# Tuning a nanobody against a bacterial head-tail adaptor protein

The target, a bacterial head-tail adaptor protein: MSAGGFRRRVDIYAQVRIDDGAGGYSEGWSLMDTRWGRLINLTARDRIEAMGRQLEVSARLRFRWRDDFPFPALLRIDGSYMLSVGPPVDIGDRRRYLEYDVRSIKEPVAILDPTPTATPQPTPTATE

The starting binder, a nanobody: EVQLVESGGGLVQTGDSLRLSCAASGSISSKDPMAWFRQAPGKQRELVARVSRSGNLIYADFAKVRFTISRDTAKQTVYLQMSSLRPEDTAVYYCAVVKNYIAYWGQGTQVTVSS

This is the structural model for those sequences.
């Protein structure tokens, strides 16, 4: 594989939990990293396998292997969003390449940066 | 479990510079993304700058020219250098970190820019 095969700049979001300050939690997508990746079209064999598993898979995204890739993941390439379908896979268990099965999202996904919990204000100055 | 303490805020005049610091207590690695957000009165919180898991720096459009984020991993501290400050930069500035898929927030530091 040549260095030129990893030509797509991919924003990688993880689902995170945010304490809302009222005893509950909210969830959002937080940007964890931006990395070079390779978008791989499914072969006919791949599509048949995905259909047999009843999985909606549009493509695969390949990255150089690292141990810190999230699941579930929201992946953004050139303004388009994809959701991970199942956990990322270490190809051949060699720790060389990591791959997500992904499905395209037709509508914008709400990107929720963490919202602050209700935090007590510091005591104001005497000029309140 | 992580606690964040922001410092360096204050009252300054248009055109001044400020450096905000955010010190983390608890165990944080260089691979835990850290960010600065701000919230002006009556407005929603917005990203200012982020240091990603791999060390990439990400800025909001309003911050790209005037603000610089940096991280000192040995001190578990992230900084925001703000220059050419404007009244529109008046806000509470919050530090955040994501560790183990949990977002932790500091209490914030007030920055007020007078004309």
């Amino acid at each position: 594989m040549s260095a030129g095969g990893f030509r797509r700049r991919v924003d990688i979001y993880a689902q995170v939990r945010i304490d809302d300050g009222a005893g509950g939690y909210s969830e959002g997508w937080s940007l964890m990293d931006t990395r070079w990746g390779r978008l791989i079209n499914l072969t006919a064999r791949d599509r048949i396998e995905a259909m047999g598993r009843q999985l909606e898979v549009s493509a695969r995204l390949r990255f150089r292997w690292r141990d810190d890739f999230p699941f579930p993941a929201l992946l953004r390439i050139d303004g388009s969003y994809m959701l991970s379908v199942g956990p990322p896979v270490d190809i051949g268990d060699r720790r060389r390449y990591l791959e997500y099965d992904v499905r395209s999202i037709k509508e914008p996904v709400a990107i929720l940066d963490p919202t602050p919990t209700a935090t007590p204000q510091p005591t104001p100055t005497a000029t309140e | 479990e992580v606690q964040l303490v922001e410092s360096g805020g204050g009252l300054v005049q248009t055109g001044d510079s400020l450096r905000l610091s955010c010190a983390a207590s608890g165990s944080i690695s260089s691979k835990d993304p850290m960010a600065w957000f701000r919230q002006a009165p009556g407005k929603q919180r917005e990203l200012v700058a982020r240091v990603s898991r791999s060390g990439n720096l990400i800025y909001a459009d309003f911050a790209k020219v005037r603000f610089t984020i940096s991280r000192d991993t040995a001190k578990q501290t992230v900084y925001l250098q703000m220059s050419s400050l404007r009244p529109e930069d008046t806000a509470v500035y919050y530090c955040a970190v994501v560790k183990n898929y949990i977002a932790y927030w500091g209490q914030g530091t007030q920055v007020t820019v007078s004309s």

The site spans the target's strand residues Ala14 to Ile18 and Ser30 to Arg35, with nearby loops bearing Arg66, Asp67, Asp68, Pro70 and Asp113 to Pro116. Numbering is sequential along each chain, with no antibody scheme applied. Every structure and outcome here is computed, and none is measured. Each variant is compared with the parent sequence, the best design up to that point.

## 1. Lys31Arg + Ser52Leu

With Lys31Arg + Ser52Leu, the complex is predicted to be more stable. In CDR1, lysine sits near the target's like-charged Arg66, whereas arginine forms salt bridges with Asp67 and Asp68. In CDR2, position 52 trades a hydrogen bond to the target's Asp33 for broader packing against Leu31, Met32 and Asp33. The pose shifts, and binder Asn56 gains a hydrogen bond to the target's Thr34 side chain. Either mutation could be responsible, and both enter the parent sequence.

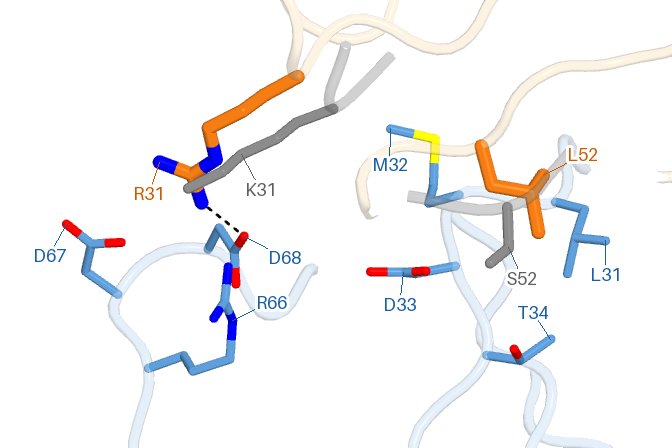
Lys31Arg and Ser52Leu, old side chains gray and new ones orange, with target residues Leu31 to Thr34 and Arg66 to Asp68 in blue. Here and below, any dashes link polar atoms that lie close in one sampled model; the text follows the consensus of the predictions, so the two can differ.

## 2. Pro33Leu + Arg53Ile

Pro33Leu + Arg53Ile is predicted to bind more loosely than the parent. Leucine in CDR1 rests on the target's Met32, as proline does. Isoleucine in CDR2 keeps arginine's packing but cannot supply its hydrogen bond to the target's Asp68 backbone. The binder shifts, parting its Asn56 from Thr34 and its Val98 from Met32. Both mutations are dropped.

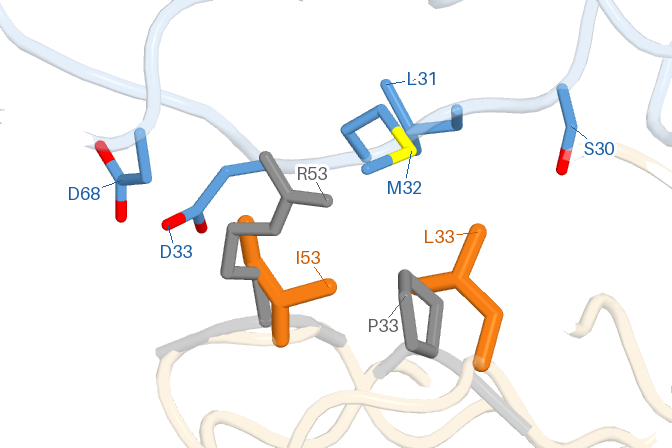
Pro33Leu and Arg53Ile beside the target's Met32, Asp33 and Asp68.

## 3. Arg31His + Arg53Tyr + Ile58Asn

Bearing Arg31His + Arg53Tyr + Ile58Asn, the binder has about the same predicted affinity. His31 gives up the salt bridges, Tyr53 loses the hydrogen bond to the target's Asp68 backbone, and position 58 only grazes the target's Leu31 either way. The contacts do not explain why these losses are tolerated. The parent stays.

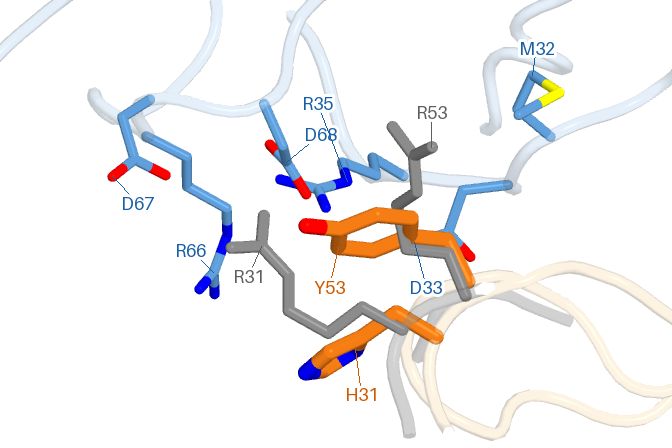
Arg31His and Arg53Tyr near the target's Met32, Asp33, Asp67 and Asp68.

## 4. Arg53Tyr + Ser54Arg + Asn56Met

If the binder acquires Arg53Tyr + Ser54Arg + Asn56Met, the modelled complex is far less stable, with no reliable pose. In the parent, Ser54 and Asn56 hydrogen-bond to the target's Asp33 and Thr34. Since variant 3 tolerates Tyr53, replacing these small polar CDR2 residues is the likelier cause. None of the mutations is kept.

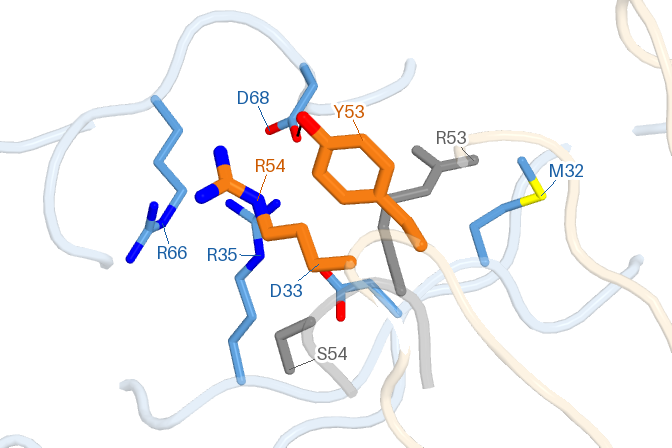
Arg53Tyr and Ser54Arg with the target's Met32, Asp33, Arg35 and Asp68.

## 5. Leu52Met + Asn56Arg + Tyr101Leu

Leu52Met + Asn56Arg + Tyr101Leu is expected to bind far more loosely, and its placement on the target is uncertain. The mutations alter CDR2's packing on the target's Leu31 to Asp33, its hydrogen-bond partner for Thr34, and the CDR3 ring lying against Ala14 and Pro70. This variant cannot apportion the blame, and it is discarded.

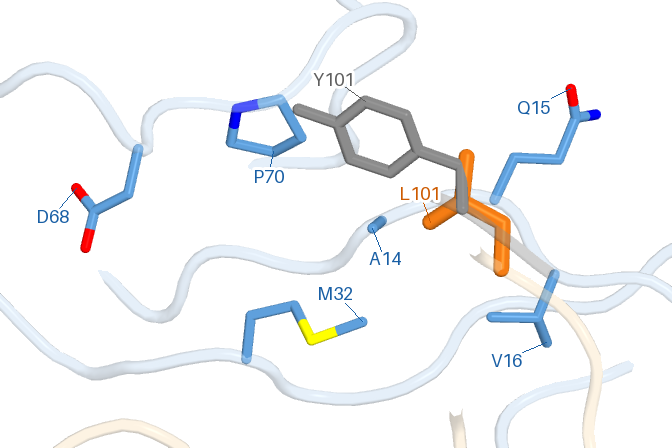
Tyr101Leu near the target's Ala14, Val16 and Pro70.

## 6. Tyr101Leu

Carrying Tyr101Leu alone, the binder is predicted to hold the target about as strongly as before. Leucine leaves the target's Ala14 and Pro70 for Val16, while the backbone hydrogen bond to Arg17 persists. This points to the CDR2 mutations as the trouble in variant 5. The parent retains tyrosine.

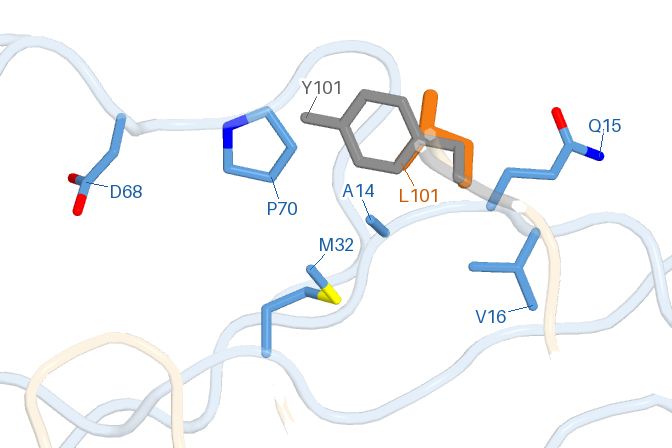
Tyr101Leu with the target's Ala14, Val16, Met32 and Pro70.

## 7. Leu52Val

With Leu52Val, the computed complex becomes more stable. Valine packs against the same target residues, Leu31, Met32 and Asp33, so the visible gains lie elsewhere. Binder Val98 reaches Val16, Tyr101 reaches Met32, and framework Trp105 hydrogen-bonds to the Pro114 backbone. The shorter side chain may let the binder settle closer. Val52 joins the parent sequence.

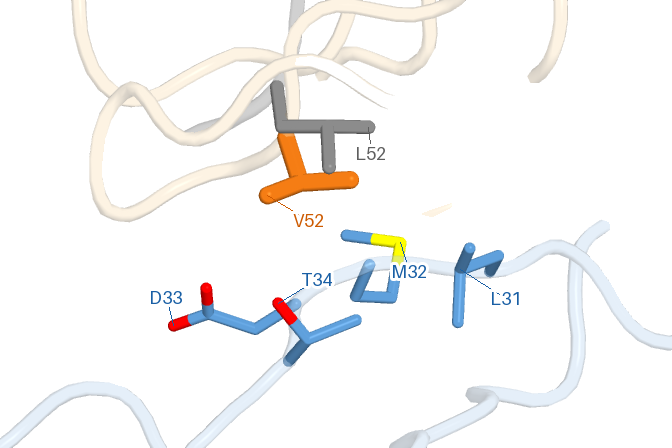
Leu52Val against the target's Leu31 to Thr34.

## 8. Ser54Asp + Ile102Tyr

Ser54Asp + Ile102Tyr is expected to be a far weaker binder than the parent. Aspartate keeps the backbone hydrogen bond to the target's Asp33 but replaces serine's hydrogen-bonding hydroxyl with a like charge. In CDR3, Tyr102 lies against the target's Arg17, which isoleucine only brushes. Charge repulsion is the more plausible culprit, and the pair is rejected.

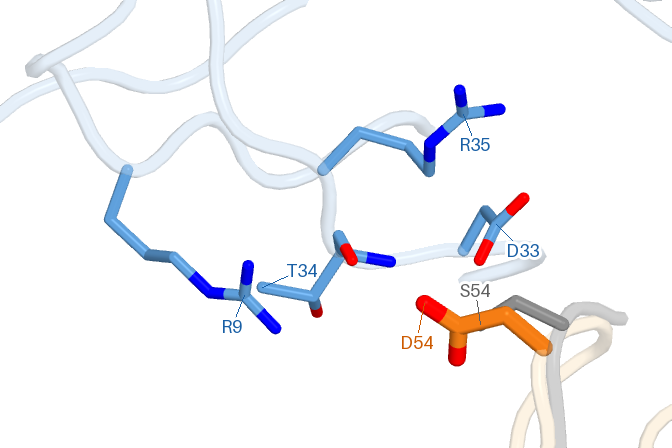
Ser54Asp beside the target's Arg9, Asp33 and Arg35.

## 9. Tyr101Leu

Bearing Tyr101Leu, now alongside Val52, the binder again shows little change in predicted affinity. Position 101 loses its packing on the target's Ala14, Met32 and Pro70, and binder Val98 leaves Val16. The backbone bond to the target's Arg17 survives and may matter more than the ring. The parent is unchanged.

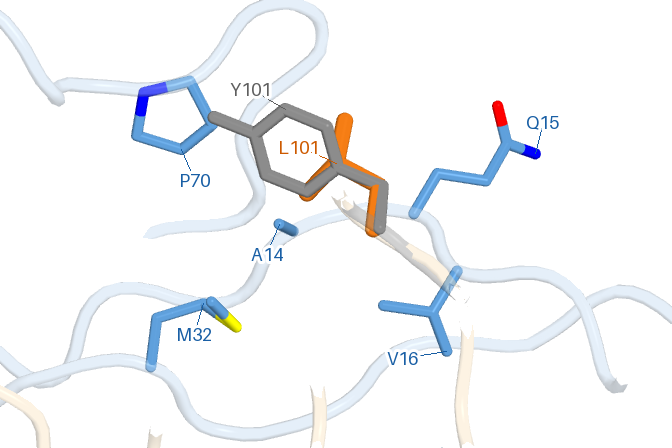
Tyr101Leu among the target's Ala14, Met32 and Pro70.

## 10. Asn100Asp + Tyr101Leu + Ala103Gln

Given Asn100Asp + Tyr101Leu + Ala103Gln, the complex should be about as stable as before, according to the prediction. Position 100 makes no lasting contact in either form, and Leu101 again sheds the ring's packing. Gln103 keeps alanine's backbone bond to the target's Arg17, adding packing on Ile18 and hydrogen bonds to Ser30 and the Pro114 backbone. These CDR3 mutations are not adopted.

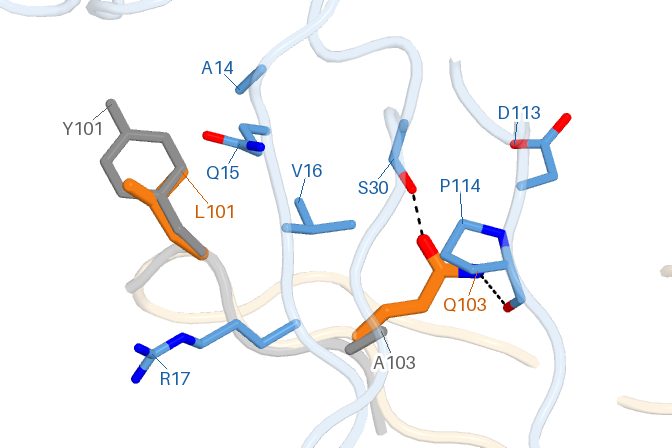
Tyr101Leu and Ala103Gln with the target's Ala14, Arg17, Ser30 and Pro114.

## 11. Ser54Tyr

Ser54Tyr is predicted to bind far more loosely. Tyrosine abandons the target's Asp33 to lie against Arg66 and Asp68, hydrogen-bonding to the latter. The pose shifts, giving binder Arg53 a salt bridge to Asp68 but costing Asn56 its bond to Thr34. This lone mutation suggests that a bulky ring cannot replace serine's close fit with Asp33. Serine stays.

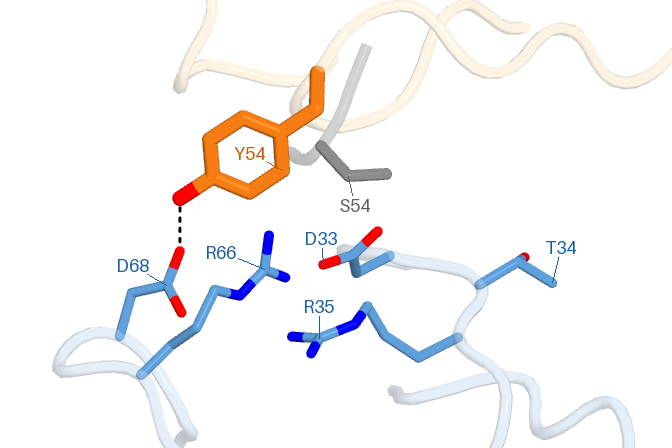
Ser54Tyr with the target's Asp33, Thr34, Arg66 and Asp68.

## 12. Tyr101Leu + Ala103Gln

Carrying Tyr101Leu + Ala103Gln, the binder has essentially unchanged modelled affinity. Both positions make the same contacts as in variant 10, so Asp100 seems to contribute little there. Glutamine's new hydrogen bonds may only repay the cost of stripping water from polar groups. Neither mutation is retained.

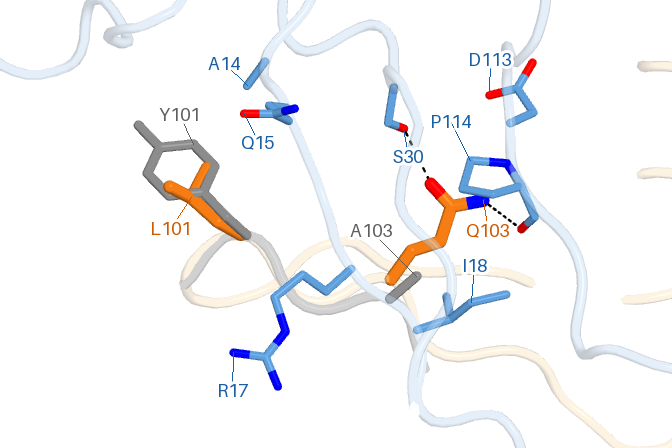
Tyr101Leu and Ala103Gln near the target's Arg17, Ile18, Ser30 and Pro114.

## 13. Val52Ser + Ser54Tyr

If the binder takes on Val52Ser + Ser54Tyr, the predicted complex is much less stable and has no dependable pose. Serine removes the nonpolar side chain facing the target's Leu31 and Met32, while tyrosine replaces the partner of Asp33. Tyr54 is damaging by itself, so the share due to Ser52 is unclear. The parent stands.

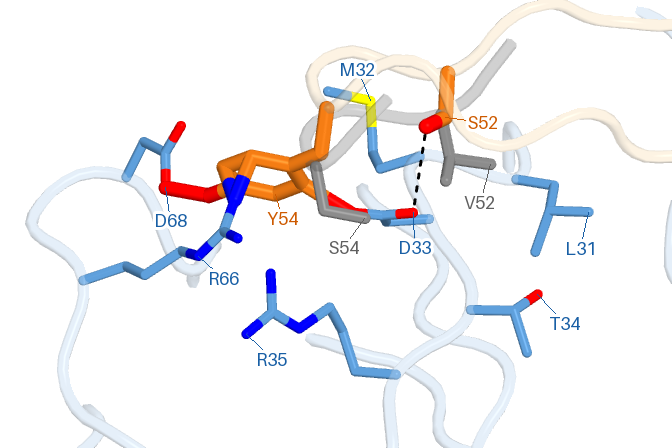
Val52Ser and Ser54Tyr beside the target's Leu31 to Arg35.

## 14. Arg31Gln + Ile102Val

Arg31Gln + Ile102Val is predicted to bind less tightly than the parent. Neutral glutamine loses contact with the target's Asp67 and Asp68, and Val102 scarcely meets Arg17. Binder Val98 and Trp105 also lose their links to Val16 and the Pro114 backbone. The missing salt bridges may contribute, although variant 3 loses them without a net penalty. Both mutations are set aside.

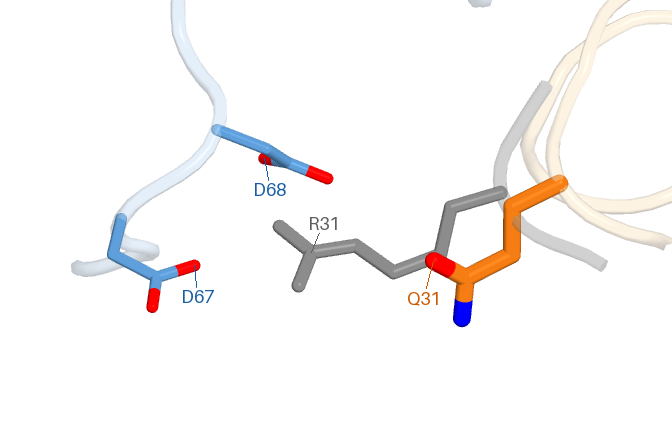
Arg31Gln facing the target's Asp67 and Asp68.

## 15. Arg50Tyr + Ile102Met

Bearing Arg50Tyr + Ile102Met, the binder is predicted to bind far less strongly. In CDR2, tyrosine hydrogen-bonds to the target's Ser30 and Leu31 backbone but forfeits arginine's salt bridge with Asp113. Met102 lies against the target's Arg17 and Tyr25. The pose shifts and the contacts gained in variant 7 vanish, possibly because that salt bridge helps position the binder. The variant is dropped.

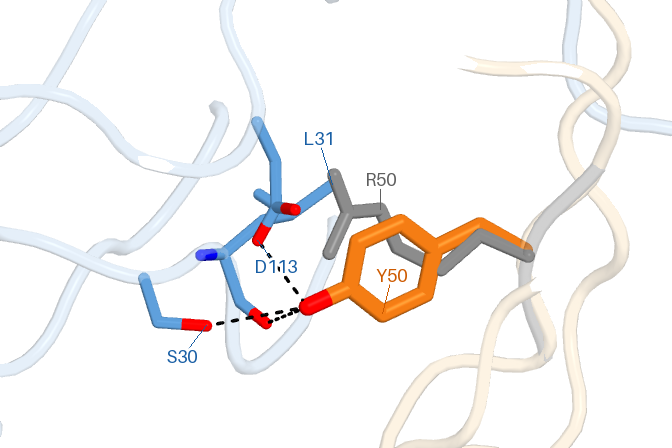
Arg50Tyr with the target's Ser30, Leu31 and Asp113, the old binder overlaid on the new pose.

## 16. Val98Ile + Ile102Tyr + Ala103Leu

With Val98Ile + Ile102Tyr + Ala103Leu, the complex is predicted to be more stable. Ile98 adds the target's Ser30 to its contacts with Val16 and Met32, and Tyr102 rests against Arg17. Leu103 keeps the backbone bond to Arg17 while packing on the target's Val16, Asp113 and Pro114. Larger side chains appear to fill space around CDR3, though no single one can be credited. All three are carried forward.

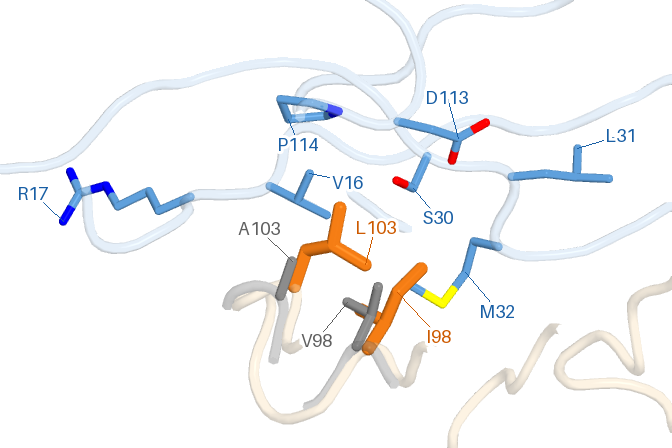
Val98Ile and Ala103Leu among the target's Val16, Ser30, Met32, Asp113 and Pro114.

## What this target wants from a binder

The best design overall is variant 16: EVQLVESGGGLVQTGDSLRLSCAASGSISSRDPMAWFRQAPGKQRELVARVVRSGNLIYADFAKVRFTISRDTAKQTVYLQMSSLRPEDTAVYYCAVIKNYYLYWGQGTQVTVSS

It differs from the start by Lys31Arg + Ser52Val + Val98Ile + Ile102Tyr + Ala103Leu and is predicted to bind far more strongly, with a confidently modelled interface.

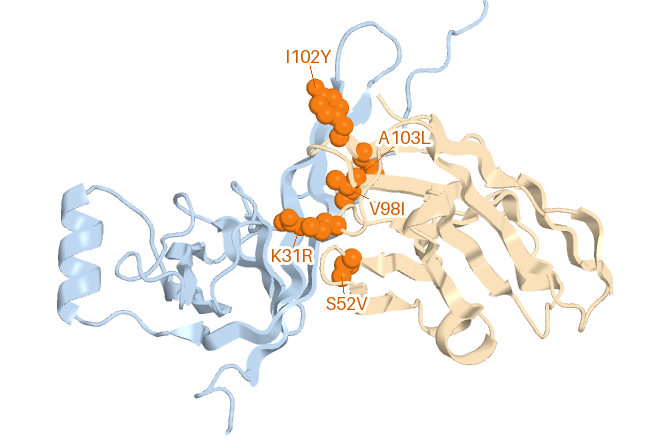
The final complex, with the target pale blue, the binder pale orange and side chains that differ from the start as orange spheres.

In CDR2, the predictions favor a compact nonpolar residue at 52 against the target's Leu31 to Asp33, with valine ahead of leucine. They also favor serine at 54, bonded to Asp33, and keeping Asn56 beside Thr34. Arginines at binder positions 50 and 31 suit the target's Asp113 and Asp67/Asp68 respectively, though neither is tested alone and the evidence at 31 is mixed.

In CDR3, the predictions favor preserving the backbone bonds from 101 and 103 to the target's Arg17, with Ile98, Tyr102 and Leu103 together supplying fuller packing. Position 101 accepts tyrosine or leucine. The changes to avoid are bulk or negative charge at 54 and, less certainly, long side chains at 56 or loss of the positive charge at 50.